# Designing a nanobody against a TIGR00725 family protein

The target is a TIGR00725 family protein from Nakamurella endophytica.

Target sequence: MRRLVIAVVGPSDISEGDSLFEHAVVVGRAVAQHGAILSCGGLGGVMAAAARGARQFSSQADVVGFLPGSDANEADENVSIPIPTEMGEMRNWLVVRSAHGVISIGGSWGTLSEVALAVRHGLPVVSINGWAVSTYDGISPPGVHEESNPANAVSLLCALVARSAAE

Starting nanobody, numbered sequentially along the chain: QVQLVESGGGLVQAGGSLRLSCAASRSIFVIVIMGWYRQAPGKQRELVADIPTEGYIEYADSVKGRFTIARDNAKNTAYLQMNSLKPEDTAVYYCNAFGVGGIMNSLWGQGTQVTVSS

The predicted pose of the binder on its target:
């Protein structure tokens, strides 16, 4: 049996006063409360907030940060397992692919790309205040679930992962 | 170790009712879904119903409107109310729980026989 891995993705450049930052802290706490490994890009904004929330809940929380560069010391201080990749933005593939499911917080083009990668590979996604995406004819694509309450988002994602494992 | 304690099966006439219960013992796992599967002789095990901590309840098409699942999260206990029972509902009913915490774990009860006579 493997550990549950939850990726948390979102804008890298939000400040502590942003409501998205607070949502990410709550998400990170909930990930740790479920005993899951947190996967992220290892840098600022949503990534740093989620790492903070996980480590505030437990100093033993496992937070994996896939860094774009070569220097593990560039990771946010709450990343317990920094992994330098030298892949630049392409390390977003590793963040998503390492996980059983994705919590997406807010909207940036990088965040949207991670959501698209997750959906393409059959991973469940729960989105908090993110992009509204539709097909050419206005149909919402399957595979992205919306939930505005950050603690409920993590619980919902875990249920979606559990149902996928049963298939 | 987490155990699932099942109760409530038995023999009932068609049109009757039974109520199954399943309690998960105290555990370090967060129980994220509980539910029931059933298996008739010579057939594959099939989902009957499950209820997550968050999200929608799922029912097999064959039981919708007749069966109701409920959950007491504080007690880690699920209940399956089975009404309007039919002979084709005859099976062994297995409680299932999916937990997370350290590892992902699918837990199964030993099964409860439900027999519906015509």
């Amino acid at each position: 049996m493997r550990r549950l891995v939850i990726a948390v993705v979102g804008p890298s450049d939000i400040s502590e006063g942003d409501s998205l930052f607070e949502h990410a802290v709550v998400v990170g706490r909930a990930v740790a409360q479920h005993g899951a490994i947190l996967s992220c890009g290892g840098l600022g904004g949503v990534m740093a907030a989620a790492a903070r929330g996980a480590r505030q809940f437990s100093s033993q929380a496992d937070v994996v940060g896939f860094l774009p560069g070569s220097d593990a010391n560039e990771a946010d201080e709450n990343v317990s397992i920094p992994i330098p990749t030298e892949m630049g933005e392409m390390r977003n593939w590793l963040v998503v692919r390492s996980a059983h499911g994705v919590i997406s917080i807010g909207g940036s083009w990088g965040t949207l790309s991670e959501v698209a990668l997750a959906v393409r590979h059959g991973l469940p996604v729960v989105s908090i205040n993110g992009w509204a995406v539709s097909t050419y004819d206005g149909i919402s694509p399957p595979g992205v679930h919306e939930e505005s309450n950050p603690a409920n988002a993590v619980s919902l994602l875990c249920a979606l992962v559990a149902r996928s494992a049963a298939e | 170790q987490v155990q699932l304690v099942e109760s409530g099966g038995g023999l009932v006439q068609a049109g009757g009712s039974l109520r199954l219960s399943c309690a998960a013992s105290r555990s370090i796992f967060v129980i994220v879904i509980m539910g029931w599967y059933r298996q008739a002789p010579g057939k594959q095990r099939e989902l009957v119903a499950d209820i997550p901590t968050e999200g929608y309840i799922e029912y097999a098409d064959s039981v919708k409107g007749r069966f109701t699942i409920a959950r007491d999260n504080a007690k880690n206990t699920a209940y399956l109310q089975m009404n309007s029972l039919k002979p084709e509902d005859t099976a062994v009913y297995y409680c299932n729980a999916f937990g997370v915490g350290g590892i992902m774990n699918s837990l199964w009860g030993q099964g409860t026989q439900v027999t519906v006579s015509s």

All structures and binding effects described here are inferred by computation, not observed in experiments.

## CDR3 and the neighbouring CDR2 acids

When M104Q is introduced into the starting nanobody, predicted binding is greatly weakened. In CDR3, M104 pairs its backbone with target R2 and rests its side chain against target L4 and H100. Glutamine has a similar reach but a polar tip, and the model cannot place this candidate reliably. The site probably needs the nonpolar surface of methionine, which is kept.

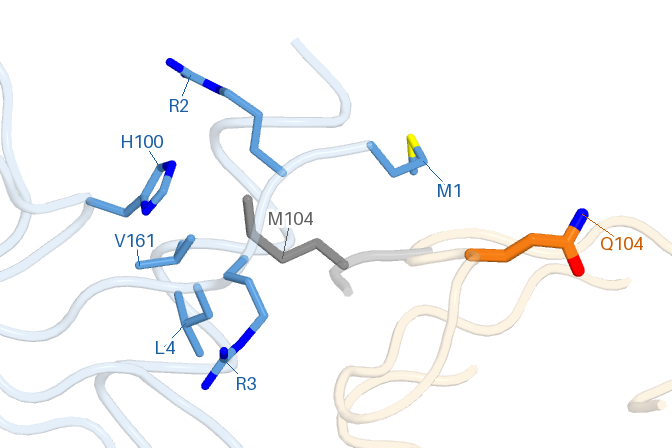
M104Q beside target R2, L4 and H100, with the old side chain gray, the new one orange and target residues blue. In every panel, a dashed line is a polar contact in that particular model; the description keeps to bonds found in a majority of the models.

Predicted affinity for the candidate carrying D50Q and F98V goes down sharply. D50 in CDR2 forms a salt bridge with target R163, while F98 in CDR3 covers A162 and A165 on the same C-terminal target helix. The pair removes a charge and shrinks a hydrophobic side chain, and no dependable complex emerges. Either loss could be responsible, and neither substitution is retained.

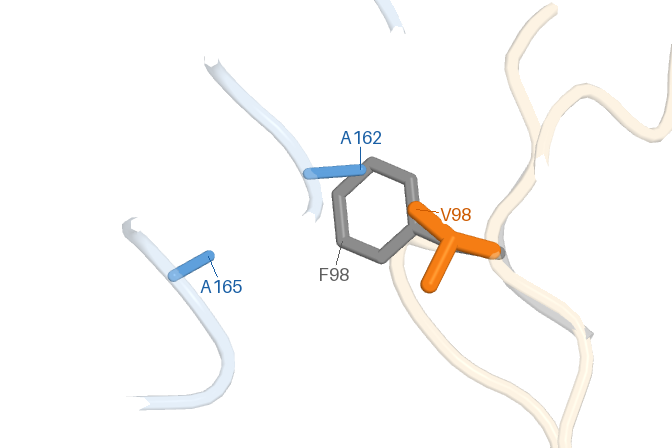
F98V next to target A162 and A165.

For G101R, the predicted outcome is a large gain of affinity, and this becomes the best design so far. The arginine's own contacts do not explain it: this CDR3 position only grazes target H34 and G35 before, and those plus R3 afterwards.

The differences lie elsewhere. In CDR1, F29 settles against target G35, and V30 gains packing and a backbone hydrogen bond with target Q33. Meanwhile binder V100 leaves target L4 and H34, and binder F98 leaves target A165. Replacing a flexible glycine may favor a CDR3 shape that lets CDR1 engage.

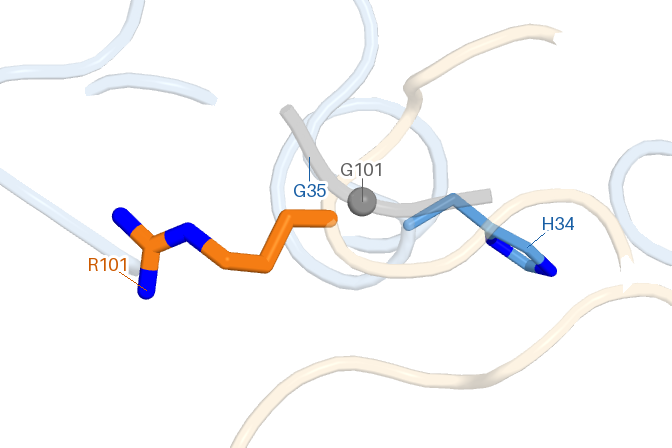
G101R with target H34 and G35.

Following E58R and F98N, the modelled complex is about as stable as the best design so far, and the pair is not carried forward. In CDR2, E58 lies against target R163. Arginine keeps that contact, bringing like charges together, but also forms a salt bridge with target E167, which may compensate. N98 still touches target A162, as the phenylalanine does. Elsewhere, binder V32 gains target A159, while binder M104 loses its backbone bond to target R2, so the level result could conceal opposing effects.

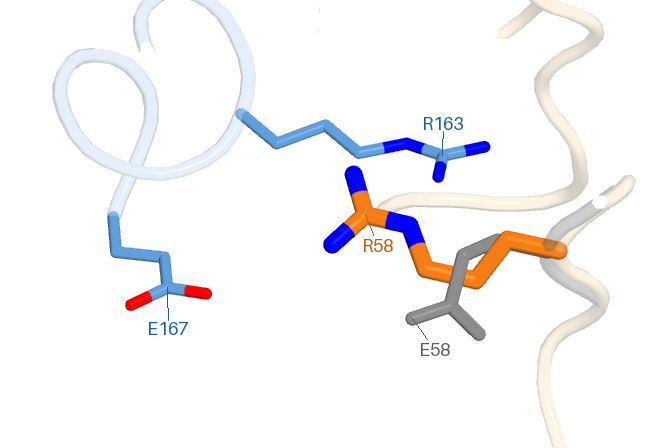
E58R with target R163 and E167.

With F98R in place, predicted binding falls steeply, so phenylalanine stays. The arginine keeps the contact with target A162 and even adds a hydrogen bond to its backbone. However, binder V100 returns to target L4 and H34, and CDR1 loses its hold on target Q33 and G35. Since asparagine is tolerated here, at least alongside E58R, the likelier problem is arginine's length or charge than the missing ring.

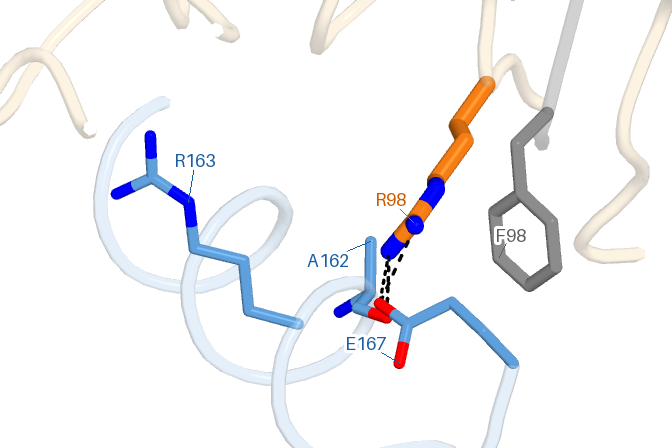
F98R among target A162, R163 and E167.

## Backbone contacts around target Q33 and H34

Modelling V30P suggests much poorer binding, and it is set aside. V30 in CDR1 leans on target Q33 and H34 at the end of a helix and shares a backbone hydrogen bond with Q33. Proline makes no lasting contact, and binder F29 also loses target G35. Proline lacks an amide hydrogen and restricts the backbone, either of which could spoil this pairing.

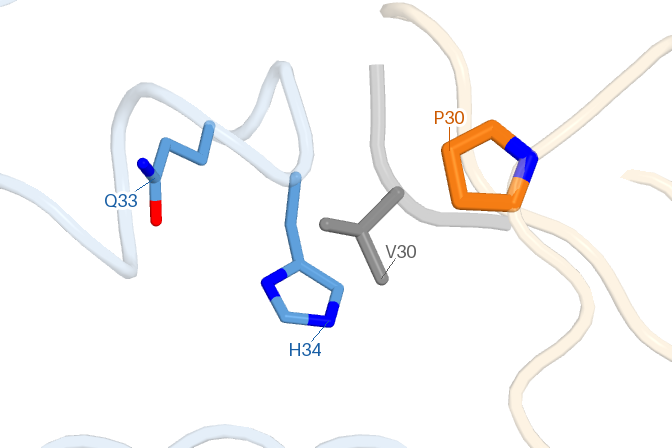
V30P beside target Q33 and H34.

When G102I is introduced into the best design so far, binding is predicted to be far weaker. G102 in CDR3 makes backbone hydrogen bonds with target L4 and H34, whereas isoleucine merely brushes target R3. The CDR1 contacts with target Q33 and G35 disappear too. A branched side chain plausibly keeps the backbones from approaching closely, and glycine is retained.

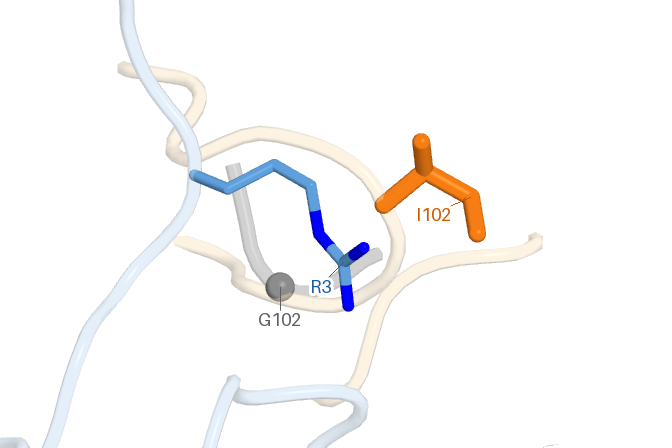
G102I with target R3.

## CDR2 at the C-terminal helix and CDR3 at the N-terminus

Predicted affinity for the T53A and Y56R candidate drops a long way, and both are discarded. These CDR2 residues meet the target's C-terminal helix: T53 touches S155, and Y56 lies against R163 with a backbone hydrogen bond as well. The candidate has no reliable placement. Arginine beside target R163 might be repelled, but the trimming of T53 could matter just as much.

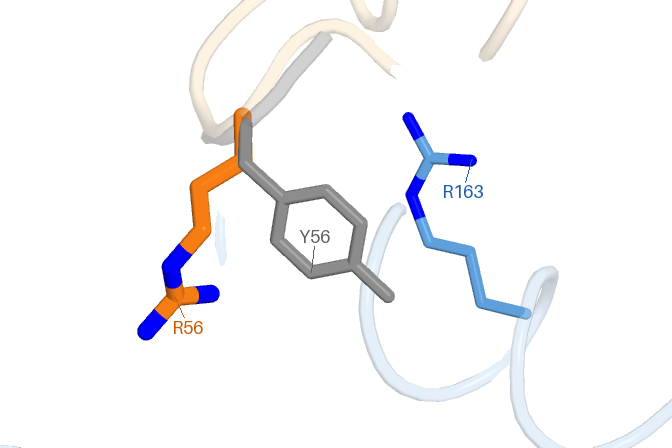
Y56R next to target R163.

For Y56D with G102L, the prediction is a large loss of affinity, with no convincing bound arrangement, so neither is kept. Aspartate might complement target R163, but it removes the ring that lies against it. Leucine adds bulk where the binder's backbone meets target L4 and H34. Given G102I, the leucine could suffice to explain the loss, though it is not tested alone.

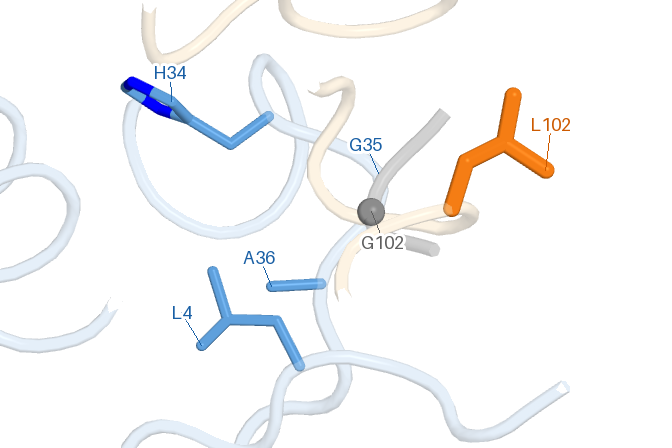
G102L with target L4, H34, G35 and A36.

Following D50N and I103L, the computed complex is much less stable, and the pair is dropped. Neutral N50 gives up the salt bridge with target R163 and only skims that residue and A159. In CDR3, L103 keeps isoleucine's contact with target M1 and adds R3. The nanobody shifts, with binder I33 gaining target C158 and A159 while CDR1 releases Q33 and G35. The missing charge is the natural suspect, but the two effects cannot be separated.

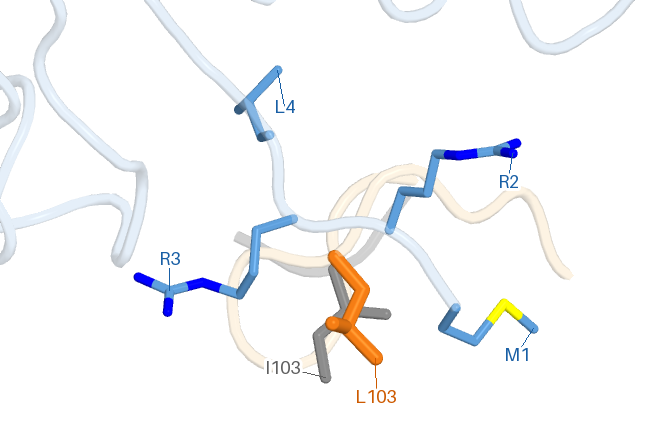
I103L alongside target M1, R2, R3 and L4.

With G102F in place, expected binding falls far below that of the best design so far. The ring finds target M1 and R3, but the backbone bonds to target L4 and H34 are gone, as is the CDR1 hold on Q33 and G35. The added hydrophobic contact appears to be a poor exchange for backbone pairing.

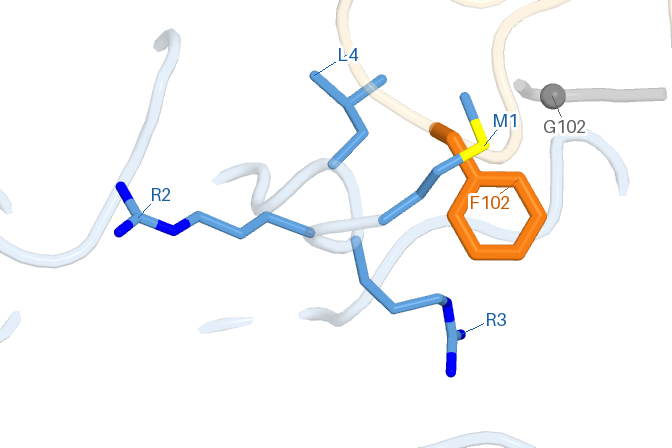
G102F with target M1, R2, R3 and L4.

Modelling G102S also suggests much poorer binding, so glycine remains. Serine is small and polar, yet this candidate cannot be docked with any certainty. Bulk alone therefore seems an incomplete explanation. Bonding to target L4 and H34 may leave no room for any side chain, or may require backbone angles that only glycine adopts easily.

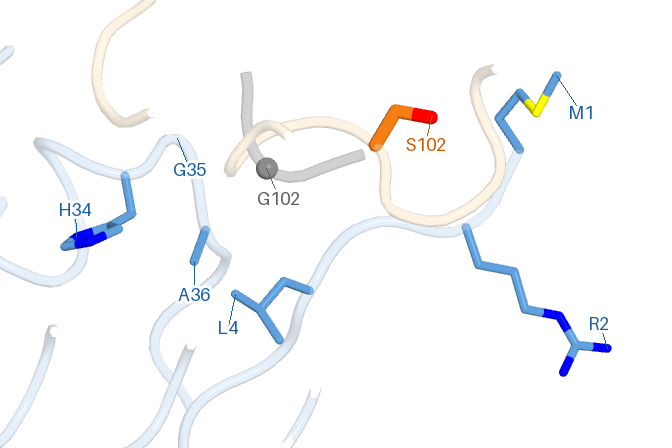
G102S near target L4, H34, G35 and A36.

When E54D is introduced, predicted binding is weakened, plainly though less severely, and glutamate is kept. E54 in CDR2 lies across target N152, S155 and L156, close to the like-charged target E147. Aspartate escapes that proximity but touches only N152, and CDR1 again loses target Q33 and G35. Reach along the helix seems to matter more than relief from repulsion.

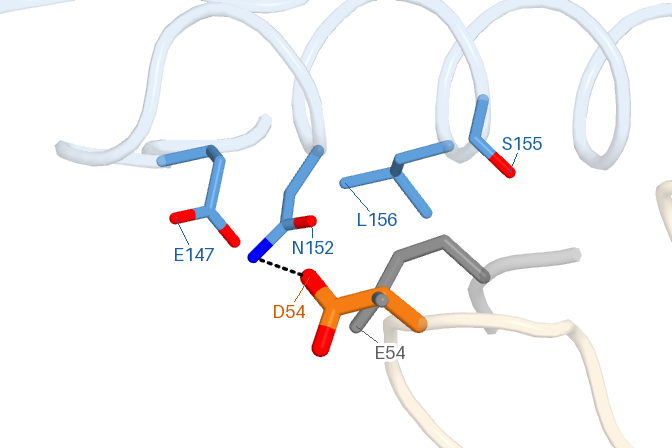
E54D with target E147, N152, S155 and L156.

Predicted affinity for the M104E candidate goes down heavily, so methionine stays. In the best design so far, M104 nestles against target R3, L4 and H100 and pairs its backbone with R2. Glutamate yields no trustworthy complex despite the nearby arginines. Together with M104Q, this points to a site that needs nonpolar packing even though its surroundings are basic.

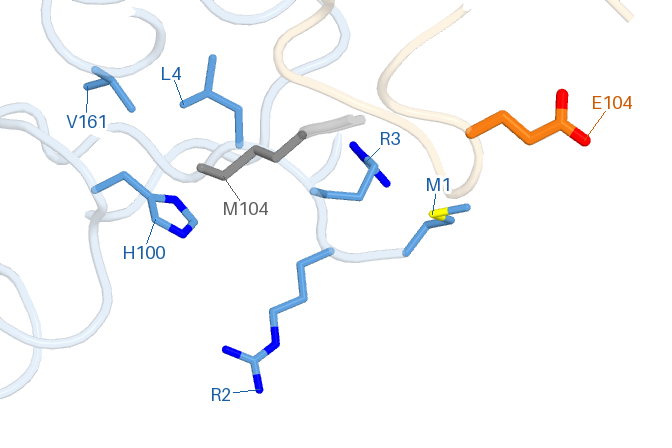
M104E among target R2, R3, L4 and H100.

For G102P, the computed outcome is a large loss of affinity, and it is not adopted. The backbone bonds to target L4 and H34 vanish, proline holds no steady contact, and the nanobody shifts, losing its CDR1 contacts with target Q33 and G35. A constrained residue that cannot donate a backbone hydrogen bond is presumably ill suited to glycine's role here.

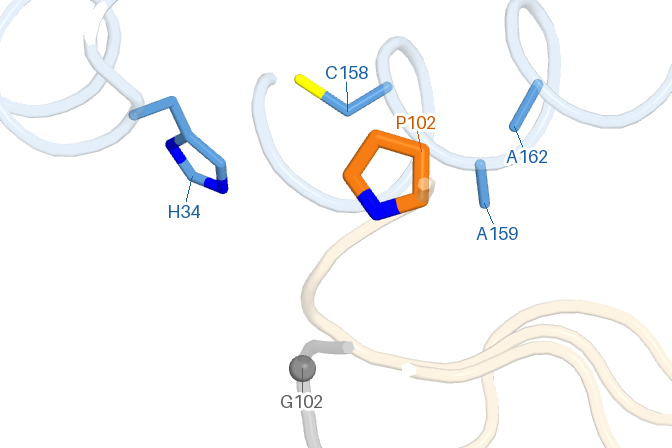
G102P with target H34, C158, A159 and A162.

## CDR1 against the C-terminal helix

Following V32S and D50A, the complex is predicted to be far less stable, and neither is retained. Serine puts a hydroxyl where V32 in CDR1 makes a nonpolar contact with target C158, and alanine cannot form the salt bridge with target R163. No reliable placement is found. Every candidate lacking D50 fares badly, which implicates its charge, although each carries a second substitution.

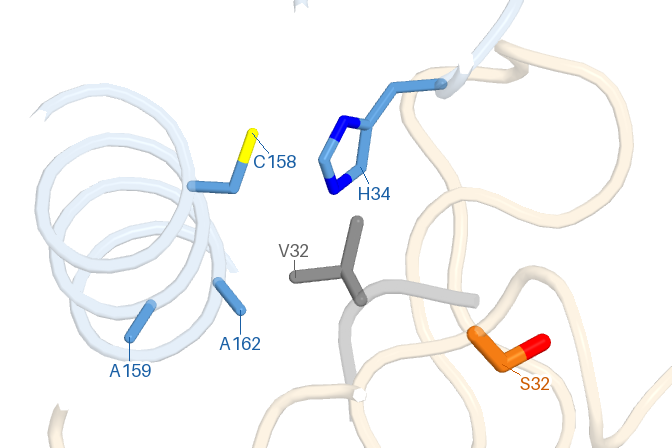
V32S with target H34, C158, A159 and A162.

With I33L and I103Y in place, predicted binding rises, and this becomes the best design so far. In CDR1, L33 keeps isoleucine's contacts with target A162 and R163 and adds A159, a helical turn away. In CDR3, Y103 keeps target M1 and adds R3, while binder E54 gives up target L156. Leucine's different branching may fit the alanine-rich helix face better, and a tyrosine ring offers a broad surface to methionine and arginine. Both extend the packing while the backbone bonds survive, but neither can be credited alone.

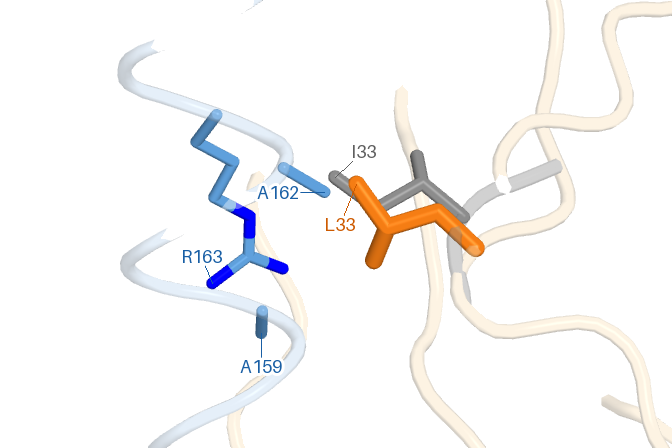
I33L against target A159, A162 and R163.

## The interface as a whole

The best design overall carries I33L, G101R and I103Y. It is predicted to bind far better than the starting nanobody, and its interface is modelled with confidence.

Final sequence: QVQLVESGGGLVQAGGSLRLSCAASRSIFVIVLMGWYRQAPGKQRELVADIPTEGYIEYADSVKGRFTIARDNAKNTAYLQMNSLKPEDTAVYYCNAFGVRGYMNSLWGQGTQVTVSS

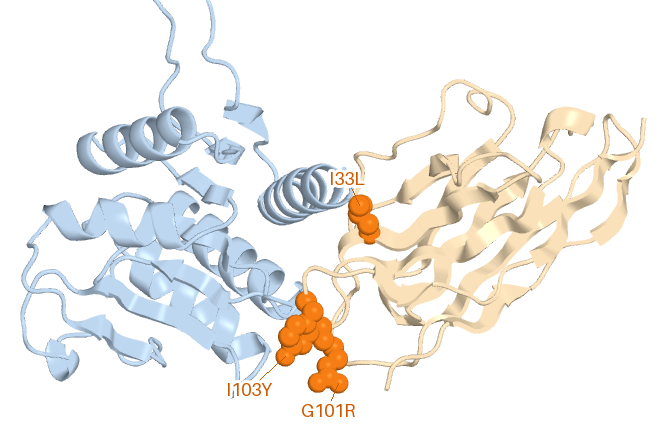
The whole final complex, with the target pale blue, the binder pale orange and the side chains that differ from the start as orange spheres.

The predictions favor a binder that pairs its backbone with the target's in several places: V30 with target Q33, G102 with target L4 and H34, and M104 with target R2. They prefer glycine at binder position 102, a nonpolar methionine at 104 and valine over proline at 30. Arginine is favored over glycine at 101, apparently through an indirect effect on CDR1.

Along the target's C-terminal helix, the favored design has aliphatic side chains at binder positions 32 and 33, an acid at 50 facing target R163, the reach of glutamate at 54 and a tyrosine at 56. Leucine at 33 is favored together with tyrosine at 103, which covers target M1 and R3. The evidence for positions 32, 33, 50, 56 and 103 comes only from paired substitutions.

The predictions argue against adding a side chain at binder position 102, a polar or acidic tip at 104, arginine at 98 and probably any loss of charge at 50. They repeatedly disfavor new local contacts that come at the cost of the CDR1 hold on target Q33 and G35.